# An antibody Fv against a Rhodospirillales anti-sigma-factor antagonist

The binder covers a largely helical face of an anti-sigma-factor antagonist from Rhodospirillales, a hydrophobic surface bordered by charged side chains and short loops.

Target sequence: MECTSQAIGGDLIFTLSGRMTFKDHKQFRNVLQDVSKNVYQRAIFDLNRLEFIDSFGVGMLLIVKDAAETRSKSVVLRKPQGQVEHMVQIAKLAKLFTVE

Starting Fv: VH: QVQLVQSGAEVKKPGASVKLSCKASGYTFTDFNMHWVRQAPGQSLEWLGWIIIGSGYTQYSQKFQDRVTITRDTSARTSYMELSSLRSGDTAVYFCARPGPFYSFSTLAYWGKGTLVTVSS VL: DIQMTQSPDSLAVSLGERATINCKSSQSDPNDEFARKLVAWYQQKPGQPPKVLIYWATRRISGVPDRFSASGSGTDFTLTISSLQAADVAVYYCHQNLFESSTFGQGTKVEIK

In silico complex, binder last:
């Protein structure tokens, strides 16, 4: 998984590409740190170029959601595609996240 | 409904190997890891390892890594655990277990009924 | 592999009284928020596989009674049964499911006094 971040206005935007699995746990610890320490209103996960996510990857997003909401911030999933969109539907993430 | 159906009891002699099976139903088999856990009579739970069903990638407990092999057959929706060089201390019930979805991904939410392996001379 | 050390090994509690079970992880970083989210508690009755009660160290699984609660700070975790019932007689395990290893505590047997 490749992950880059950018702050734009009140949005902290994480752009994900490739495959999000258990192997990415070290990168995701860094994402959690950024969500916990930065100033923002929304954390945005841009999933447009993400090709695959497993149940572990969804679990990591839920951990970040909990961390952001504990700090009174919101989390947005942006443009899931293909298999990732299917996983968003199976996991019913639209009930938990704003999906754009 | 998620079900994990395990193979029947085994009796083995010391030095032999055993290969147990766990057939999954009620979910997309490749979307979740499978764990293997054992419990000797009256003893605590011991984690043996897990497998990513989709890739076949495995992690093993340091205690068992030299003797355990976990595999799967995705077309049969079945995971296997093989334990070699059996000794009497390997007498236990062997469980397969699947993580919970999403929130509970770090838990073992679904368990097979277990397979008793008895190692005796 | 990490170790999860439970205390006590066994616990006898009168009906309606509080039962408290402690668990300590041997992981080196007490500030690792992510690792704490990987802690769970299980109940096991004779002849049955374990049943998960708590995930993320503190959250009840849906359907688990309110009398079960859990806390965690650093590498120390606690399961509390606020008012023990006969149905709560079981062995309880803490568990930390890291990516390279997964470890159960040795178990705590809870009995009616």
């Amino acid at each position: 998984m490749e992950c880059t971040s950018q702050a734009i206005g009140g949005d902290l935007i994480f752009t994900l590409s490739g495959r999000m699995t258990f192997k990415d746990h070290k990168q995701f610890r860094n994402v959690l740190q950024d969500v916990s320490k930065n100033v923002y209103q929304r954390a945005i996960f841009d999933l447009n170029r993400l090709e695959f996510i497993d149940s572990f990857g969804v679990g990591m997003l839920l951990i970040v959601k909990d961390a952001a909401e504990t700090r009174s911030k919101s989390v947005v999933l942006r443009k899931p595609q293909g298999q990732v969109e299917h996983m968003v539907q199976i996991a019913k993430l639209a009930k938990l996240f704003t999906v754009e | 409904q998620v079900q994990l159906v395990q193979s029947g009891a085994e009796v083995k002699k010391p030095g032999a190997s055993v290969k147990l099976s766990c057939k999954a139903s009620g979910y997309t088999f490749t979307d979740f890891n499978m764990h293997w856990v054992r419990q000797a009579p009256g003893q605590s739970l011991e984690w043996l390892g897990w497998i990513i069903i989709g890739s076949g990638y495995t992690q093993y407990s340091q205690k068992f890594q030299d003797r355990v092999t976990i595999t799967r057959d995705t077309s049969a929706r079945t995971s296997y655990m093989e334990l070699s060089s059996l000794r009497s201390g390997d007498t236990a019930v062997y469980f397969c277990a699947r993580p919970g979805p999403f929130y509970s991904f770090s838990t073992l939410a679904y368990w097979g009924k277990g397979t008793l392996v008895t190692v005796s001379s | 592999d990490i170790q999860m050390t439970q205390s006590p090994d066994s616990l006898a509690v009168s009906l309606g009284e509080r039962a408290t079970i402690n668990c300590k992880s041997s992981q080196s970083d007490p500030n690792d928020e992510f690792a704490r989210k990987l802690v769970a508690w299980y109940q096991q009755k004779p002849g049955q596989p374990p049943k998960v009660l708590i995930y993320w160290a503190t959250r009840r699984i849906s359907g688990v009674p309110d009398r079960f609660s859990a806390s965690g700070s650093g590498t120390d975790f606690t399961l509390t049964i606020s008012s023990l019932q006969a149905a709560d007689v079981a062995v309880y395990y803490c568990h930390q499911n890291l990516f390279e290893s997964s470890t159960f505590g040795q178990g705590t047997k809870v009995e009616i006094k």

Residues are numbered sequentially along each chain. Binder residues are labelled heavy or light, and the rest belong to the target. At the start, heavy CDR-H3 lies across Phe56, Val58, Leu62 and Ile63, heavy CDR-H2 meets Phe22, and the light chain pairs with Arg29, Asp66 and Arg71. All structures and binding effects here are computed, and none is measured.

## Candidate 1

Heavy Trp50Leu is a poorer predicted binder than the starting design. Leucine still packs against Phe22, but probably covers that ring less fully than the broad indole does.

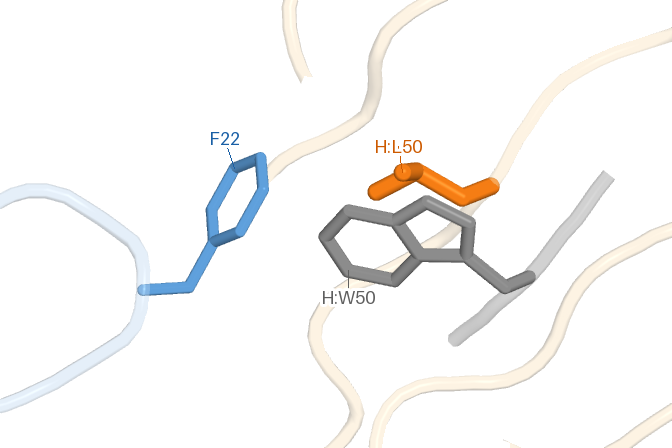
Heavy Trp50Leu beside Phe22, with the old side chain gray, the new one orange and target residues blue. In every panel, a dashed line is a polar contact in that particular model; a bond that most other predictions lack is treated as absent in the text.

## Candidate 2

Heavy Phe32Leu/Phe102Ile with light Phe34Thr gives a large predicted loss, and no reliable pose emerges. In the starting design, both heavy phenylalanines touch Ser55, heavy Phe102 also reaches Val58 and Ala91, and light Phe34 contacts Arg29, Leu32, Met60 and Ile63. Shrinking all three may remove too much packing at once.

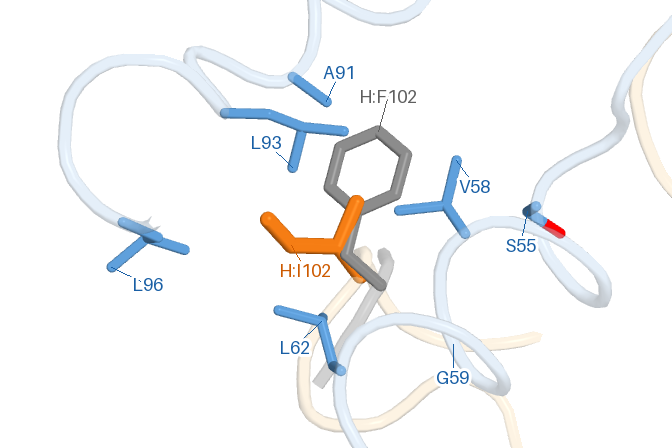
Heavy Phe102Ile near Ser55, Val58 and Ala91.

## Candidate 3

Heavy Tyr57Ser/Phe102Trp with light Asp32Ala leaves predicted affinity about level. Heavy Ser57 gives up Phe22, while heavy Trp102 loses a backbone hydrogen bond to Ser55 but extends to Met87 and Ile90. Light Asp29 takes over the Arg29 salt bridge from light Asp32, so losses and gains plausibly cancel.

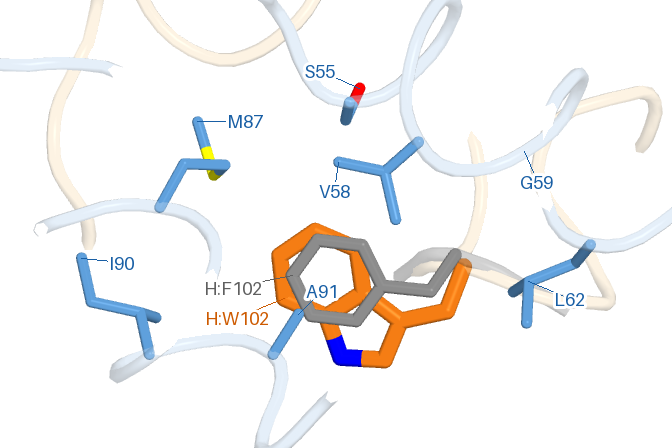
Heavy Phe102Trp with Ser55, Val58, Met87, Ile90 and Ala91.

## Candidate 4

Heavy Phe32Tyr/Tyr103Trp/Phe105Gly is strongly disfavored by the calculation, which finds no dependable pose. Glycine removes the ring lying on Phe56, Gly59 and Ile63, and tryptophan adds bulk where heavy Tyr103 meets Leu62 and Leu96. Either could be costly, as could the added hydroxyl near Ser55.

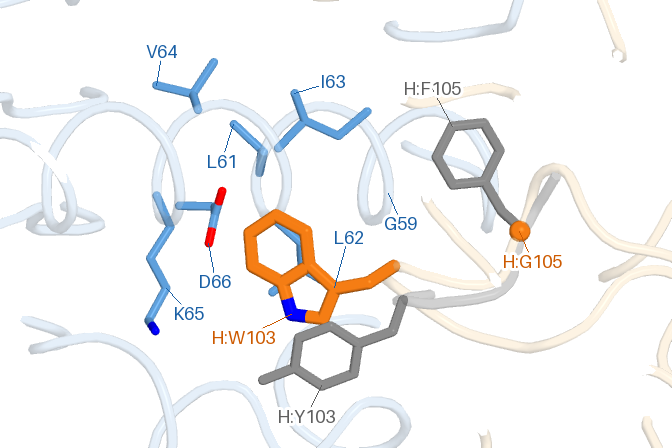
Heavy Phe105Gly/Tyr103Trp laid onto the earlier pose, near Gly59, Leu62 and Ile63.

## Candidate 5

With light Lys37Tyr, predicted affinity rises, and this candidate becomes the current lead. The CDR-L1 lysine packs on Ile63 and forms a salt bridge with Asp66. Tyrosine keeps Ile63, adds Leu32, and both packs against and hydrogen-bonds to Asp66. A ring with a polar tip seems well suited to this boundary between hydrophobic and charged surface. Light Glu33 also gains a hydrogen bond to Ser36.

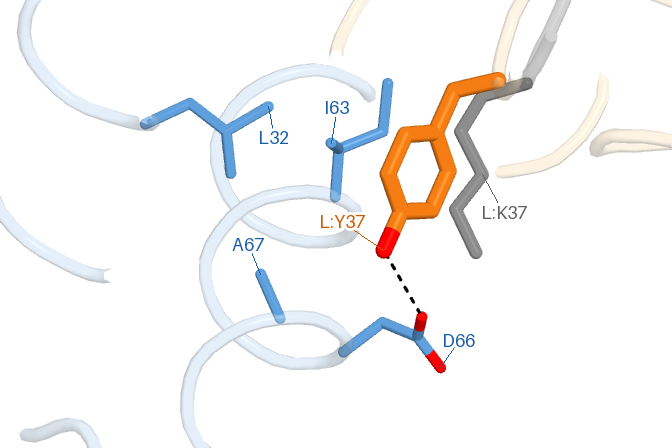
Light Lys37Tyr among Leu32, Ile63 and Asp66.

## Candidate 6

Light Tyr37Thr brings a large predicted loss against the current lead, with no trustworthy pose. Threonine has a hydroxyl too, but is presumably too short to span Leu32, Ile63 and Asp66.

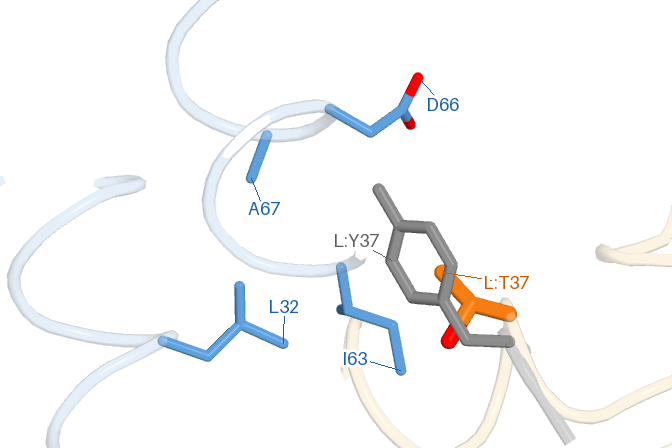
Light Tyr37Thr with Leu32, Ile63 and Asp66.

## Candidate 7

Heavy Phe32Tyr with light Tyr37Phe/Leu98Ile makes a poorer predicted binder. Light Phe37 retains the packing but cannot hydrogen-bond to Asp66. Heavy Tyr32 stays on Ser55, and light residue 98 is marginal in either form. The missing hydroxyl is a likely cause, though it is not tested alone.

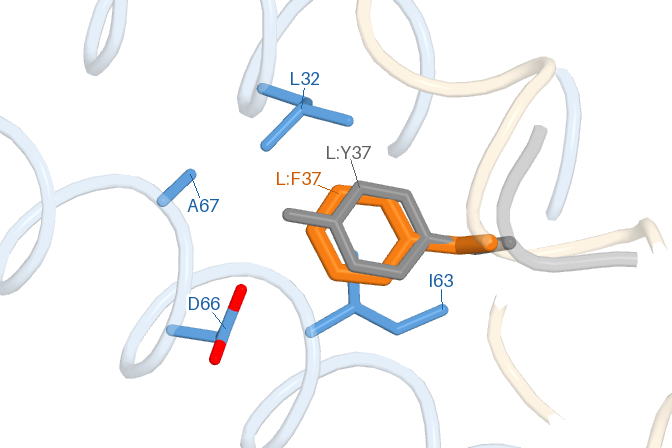
Light Tyr37Phe beside Leu32, Ile63 and Asp66.

## Candidate 8

Heavy Ile52Glu/Gly54Val/Tyr57Glu is favored by the calculation and becomes the current lead. Previously, heavy Ile52 packs on Phe22 and heavy Tyr57 only grazes Lys23. Now both CDR-H2 glutamates form salt bridges with Lys23, while heavy Val54 makes no lasting contact. Light Glu100 also pairs with Lys26. Matching this basic edge with acids probably helps, although no single mutation can take the credit.

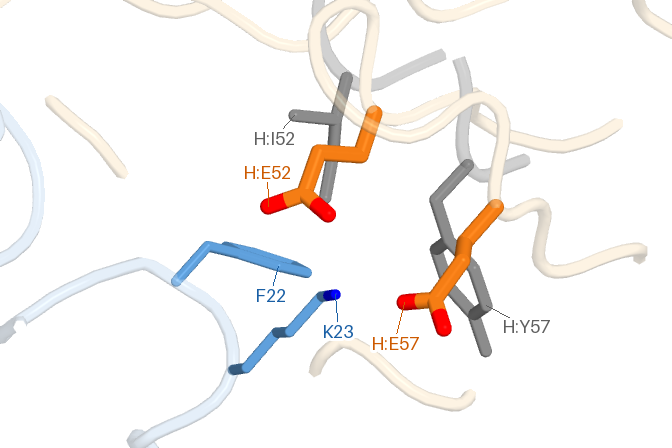
Heavy Ile52Glu/Tyr57Glu next to Phe22 and Lys23.

## Candidate 9

Predicted affinity falls sharply with heavy Ser55Thr/Phe105Arg and light Tyr37Phe. Heavy Arg105 leaves the Phe56, Gly59, Met60 and Ile63 patch for Ser55 and Val58, and light Phe37 loses Asp66. The pose shifts, drawing heavy Glu52 from Lys23 toward the like-charged Asp54, while heavy Thr55 remains peripheral. A charge on the hydrophobic center is one plausible penalty.

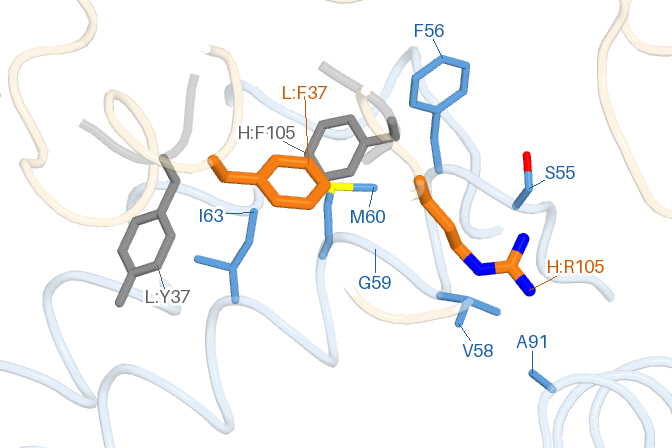
Heavy Phe105Arg and light Tyr37Phe around Phe56, Val58, Gly59 and Ile63.

## Candidate 10

Heavy Asp31Gly/Phe105Leu with light Phe34Leu yields a predicted gain and takes over as the current lead. Heavy Leu105 moves off the Phe56 patch onto Val58 and Leu62. Light Leu34 keeps Arg29, Leu32 and Ile63 and adds Phe28, and heavy Gly31 comes within brushing distance of Ser55, Met87 and Ile90.

The smaller residues may let the Fv settle differently. In the shifted pose, heavy Asn33 and heavy Trp50 cover Phe56, and heavy Thr28 reaches Ile90. Heavy Glu52 trades Lys23 for hydrogen bonds to Ser55, while heavy Phe102 loses its own bond there.

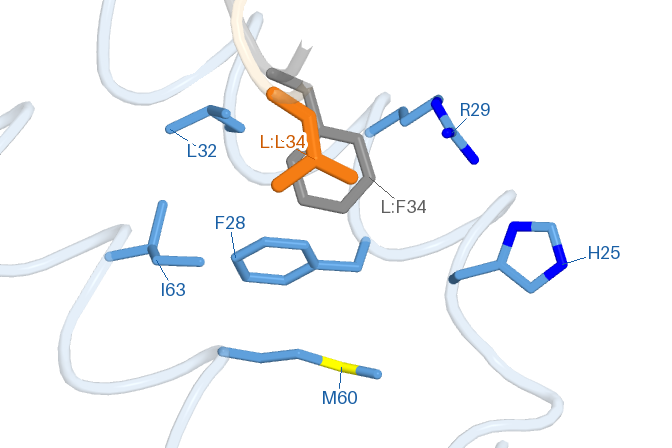
Light Phe34Leu with Phe28, Arg29, Leu32 and Ile63.

## Candidate 11

Heavy Asn33His with light Tyr37Arg/Phe99Val is a much poorer predicted binder. Heavy His33 loses the asparagine's hydrogen bond to Ser55 and packing on Phe56, and light Val99 no longer reaches Met60. The pose moves, and heavy Glu52 lets go of Ser55. Light Arg37 forms a salt bridge with Asp66, evidently without offsetting these losses.

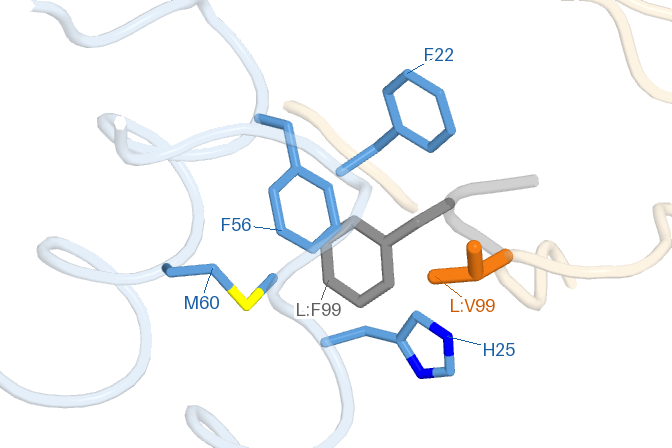
Light Phe99Val near Phe22, His25, Phe56 and Met60.

## Candidate 12

The calculation strongly disfavors heavy Gln59Phe/Phe102Leu with light Phe99Arg. Heavy Phe59 loses Phe22, and heavy Leu102 exchanges Lys92 and Leu96 for Leu62. Light Arg99 abandons Phe56 and Met60 and lies against Lys23, a like charge. Heavy Trp50 also leaves Phe56, so weaker coverage of that ring may contribute.

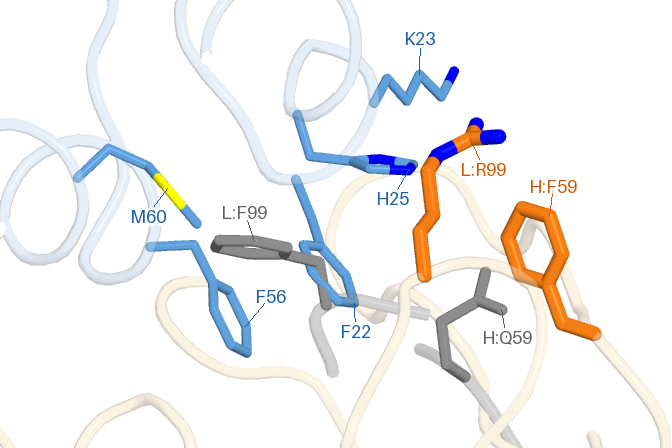
Light Phe99Arg and heavy Gln59Phe around Phe22, Lys23, His25 and Phe56.

## Candidate 13

Heavy Glu52Ser/Glu57Tyr with light Tyr37Lys produces a large predicted loss. Heavy Ser52 drops both hydrogen bonds to Ser55, and heavy Tyr57 touches Lys23 without a salt bridge. Light Lys37 restores the Asp66 salt bridge, but is already disfavored relative to tyrosine in candidate 5.

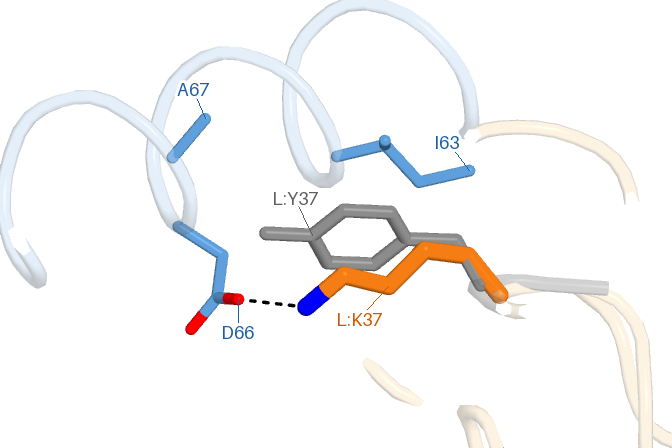
Light Tyr37Lys beside Ile63 and Asp66.

## Candidate 14

With heavy Asn33Thr alone, predicted affinity falls. Threonine packs on Phe22 instead of bonding to Ser55 and covering Phe56. The pose shifts, breaking the contacts of heavy Thr28 with Ile90 and heavy Trp50 with Phe56. This suggests that the CDR-H1 asparagine helps hold the current lead's arrangement.

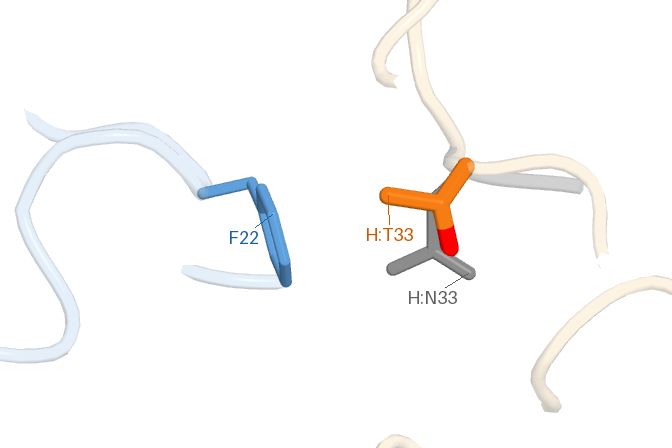
Heavy Asn33Thr near Phe22, with the old binder laid onto the new pose.

## Candidate 15

Heavy Phe32Tyr/Val54Ala/Phe102Tyr makes little difference to predicted affinity, and the current lead stays. Heavy Tyr32 gains a hydrogen bond to Ser55, heavy Ala54 loses Phe52 and Asp54, and heavy Tyr102 moves from Lys92 and Leu96 to Ser55, Val58 and Ala91. The shifted pose appears to swap one set of contacts for a comparable one.

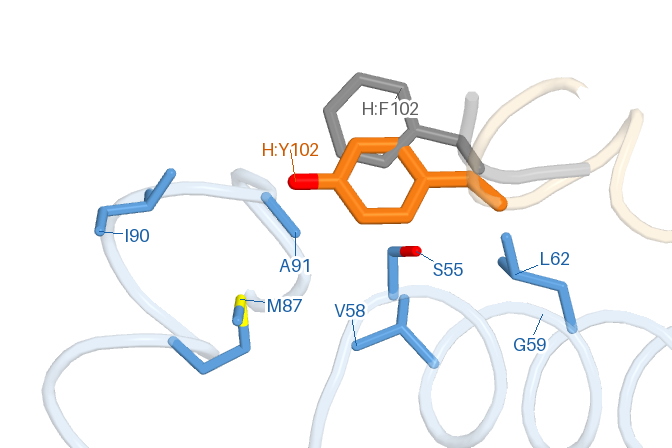
Heavy Phe102Tyr near Ser55, Val58 and Ala91, with the old binder laid onto the new pose.

## Candidate 16

Heavy Phe32Met/Asn33Ser/Ser55Glu is disfavored by the calculation. Heavy Met32 packs on Ser55 and heavy Glu55 pairs with Lys23, but heavy Ser33 holds neither Ser55 nor Phe56. The pose shifts with losses like those in candidate 14, again suggesting a role for the asparagine.

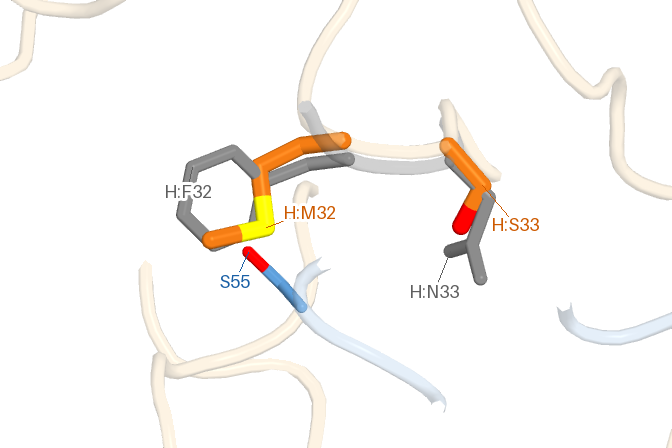
Heavy Asn33Ser/Phe32Met near Ser55, with the old binder laid onto the new pose.

## Candidate 17

Heavy Tyr103Phe/Leu105Val with light Phe34's replacement mutated again, Leu34Lys, leaves predicted affinity essentially unchanged. Heavy Phe103 keeps Leu62 and Leu96 but loses a hydrogen bond to Lys65. As the pose shifts, heavy Val105 moves to Phe56 and Gly59, and light Lys34 retains only Leu32. The contacts do not clearly explain this tolerance.

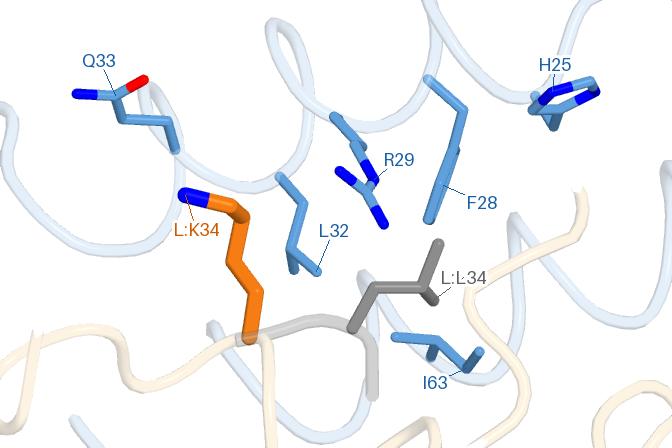
Light Leu34Lys among Phe28, Arg29, Leu32 and Ile63.

## Candidate 18

Heavy Glu52Gln/Ser55Ala with light Tyr37Gly is a far poorer predicted binder. Heavy Gln52 replaces the like-charge approach to Asp54 with a hydrogen bond, but loses Ser55, and heavy Ala55 stays peripheral. Light Gly37 gives up Asp66 and scarcely meets Ile63, a probable cost given candidate 6.

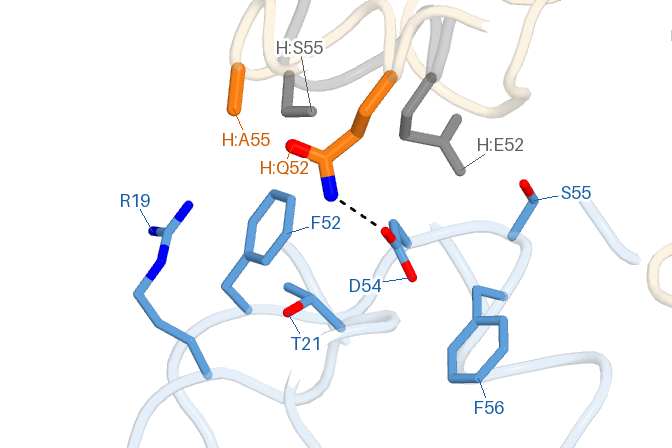
Heavy Glu52Gln/Ser55Ala near Phe52, Asp54 and Ser55.

## The final lead

Candidate 10 is the best overall, a far better predicted binder than the start, with a confidently modelled interface. It carries heavy Asp31Gly/Ile52Glu/Gly54Val/Tyr57Glu/Phe105Leu and light Phe34Leu/Lys37Tyr.

Final Fv: VH: QVQLVQSGAEVKKPGASVKLSCKASGYTFTGFNMHWVRQAPGQSLEWLGWIEIVSGETQYSQKFQDRVTITRDTSARTSYMELSSLRSGDTAVYFCARPGPFYSLSTLAYWGKGTLVTVSS VL: DIQMTQSPDSLAVSLGERATINCKSSQSDPNDELARYLVAWYQQKPGQPPKVLIYWATRRISGVPDRFSASGSGTDFTLTISSLQAADVAVYYCHQNLFESSTFGQGTKVEIK

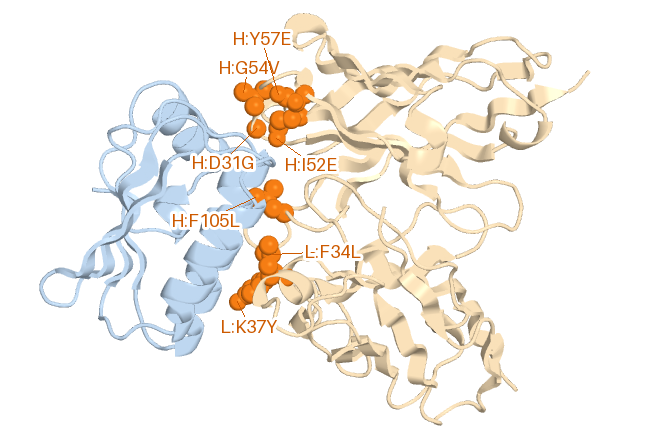
The final complex, with the target pale blue, the binder pale orange and side chains that differ from the start as orange spheres.

## What this target wants

The predictions favor hydrophobic coverage of the center with matched polar groups around it. Single mutations give the clearest evidence, supporting tyrosine at light 37 for Ile63 and Asp66, asparagine at heavy 33 for Ser55 and Phe56, and tryptophan at heavy 50 beside Phe22.

Grouped mutations suggest glutamates at heavy 52 and 57 for Ser55 and Lys23, phenylalanine at light 99 for Phe22, Phe56 and Met60, and a nonpolar residue at heavy 105. Aromatics at heavy 102 and 103 suit the surface around Leu62 and Leu96, with some latitude in which ring is used. Light-chain charges complement Arg29, Asp66 and Arg71.

The calculations argue against short side chains at light 37 and, less directly, against arginine at heavy 105 or light 99 and stripping several aromatic contacts at once. An added salt bridge is no guarantee of a predicted gain when packing or hydrogen bonds are lost with it.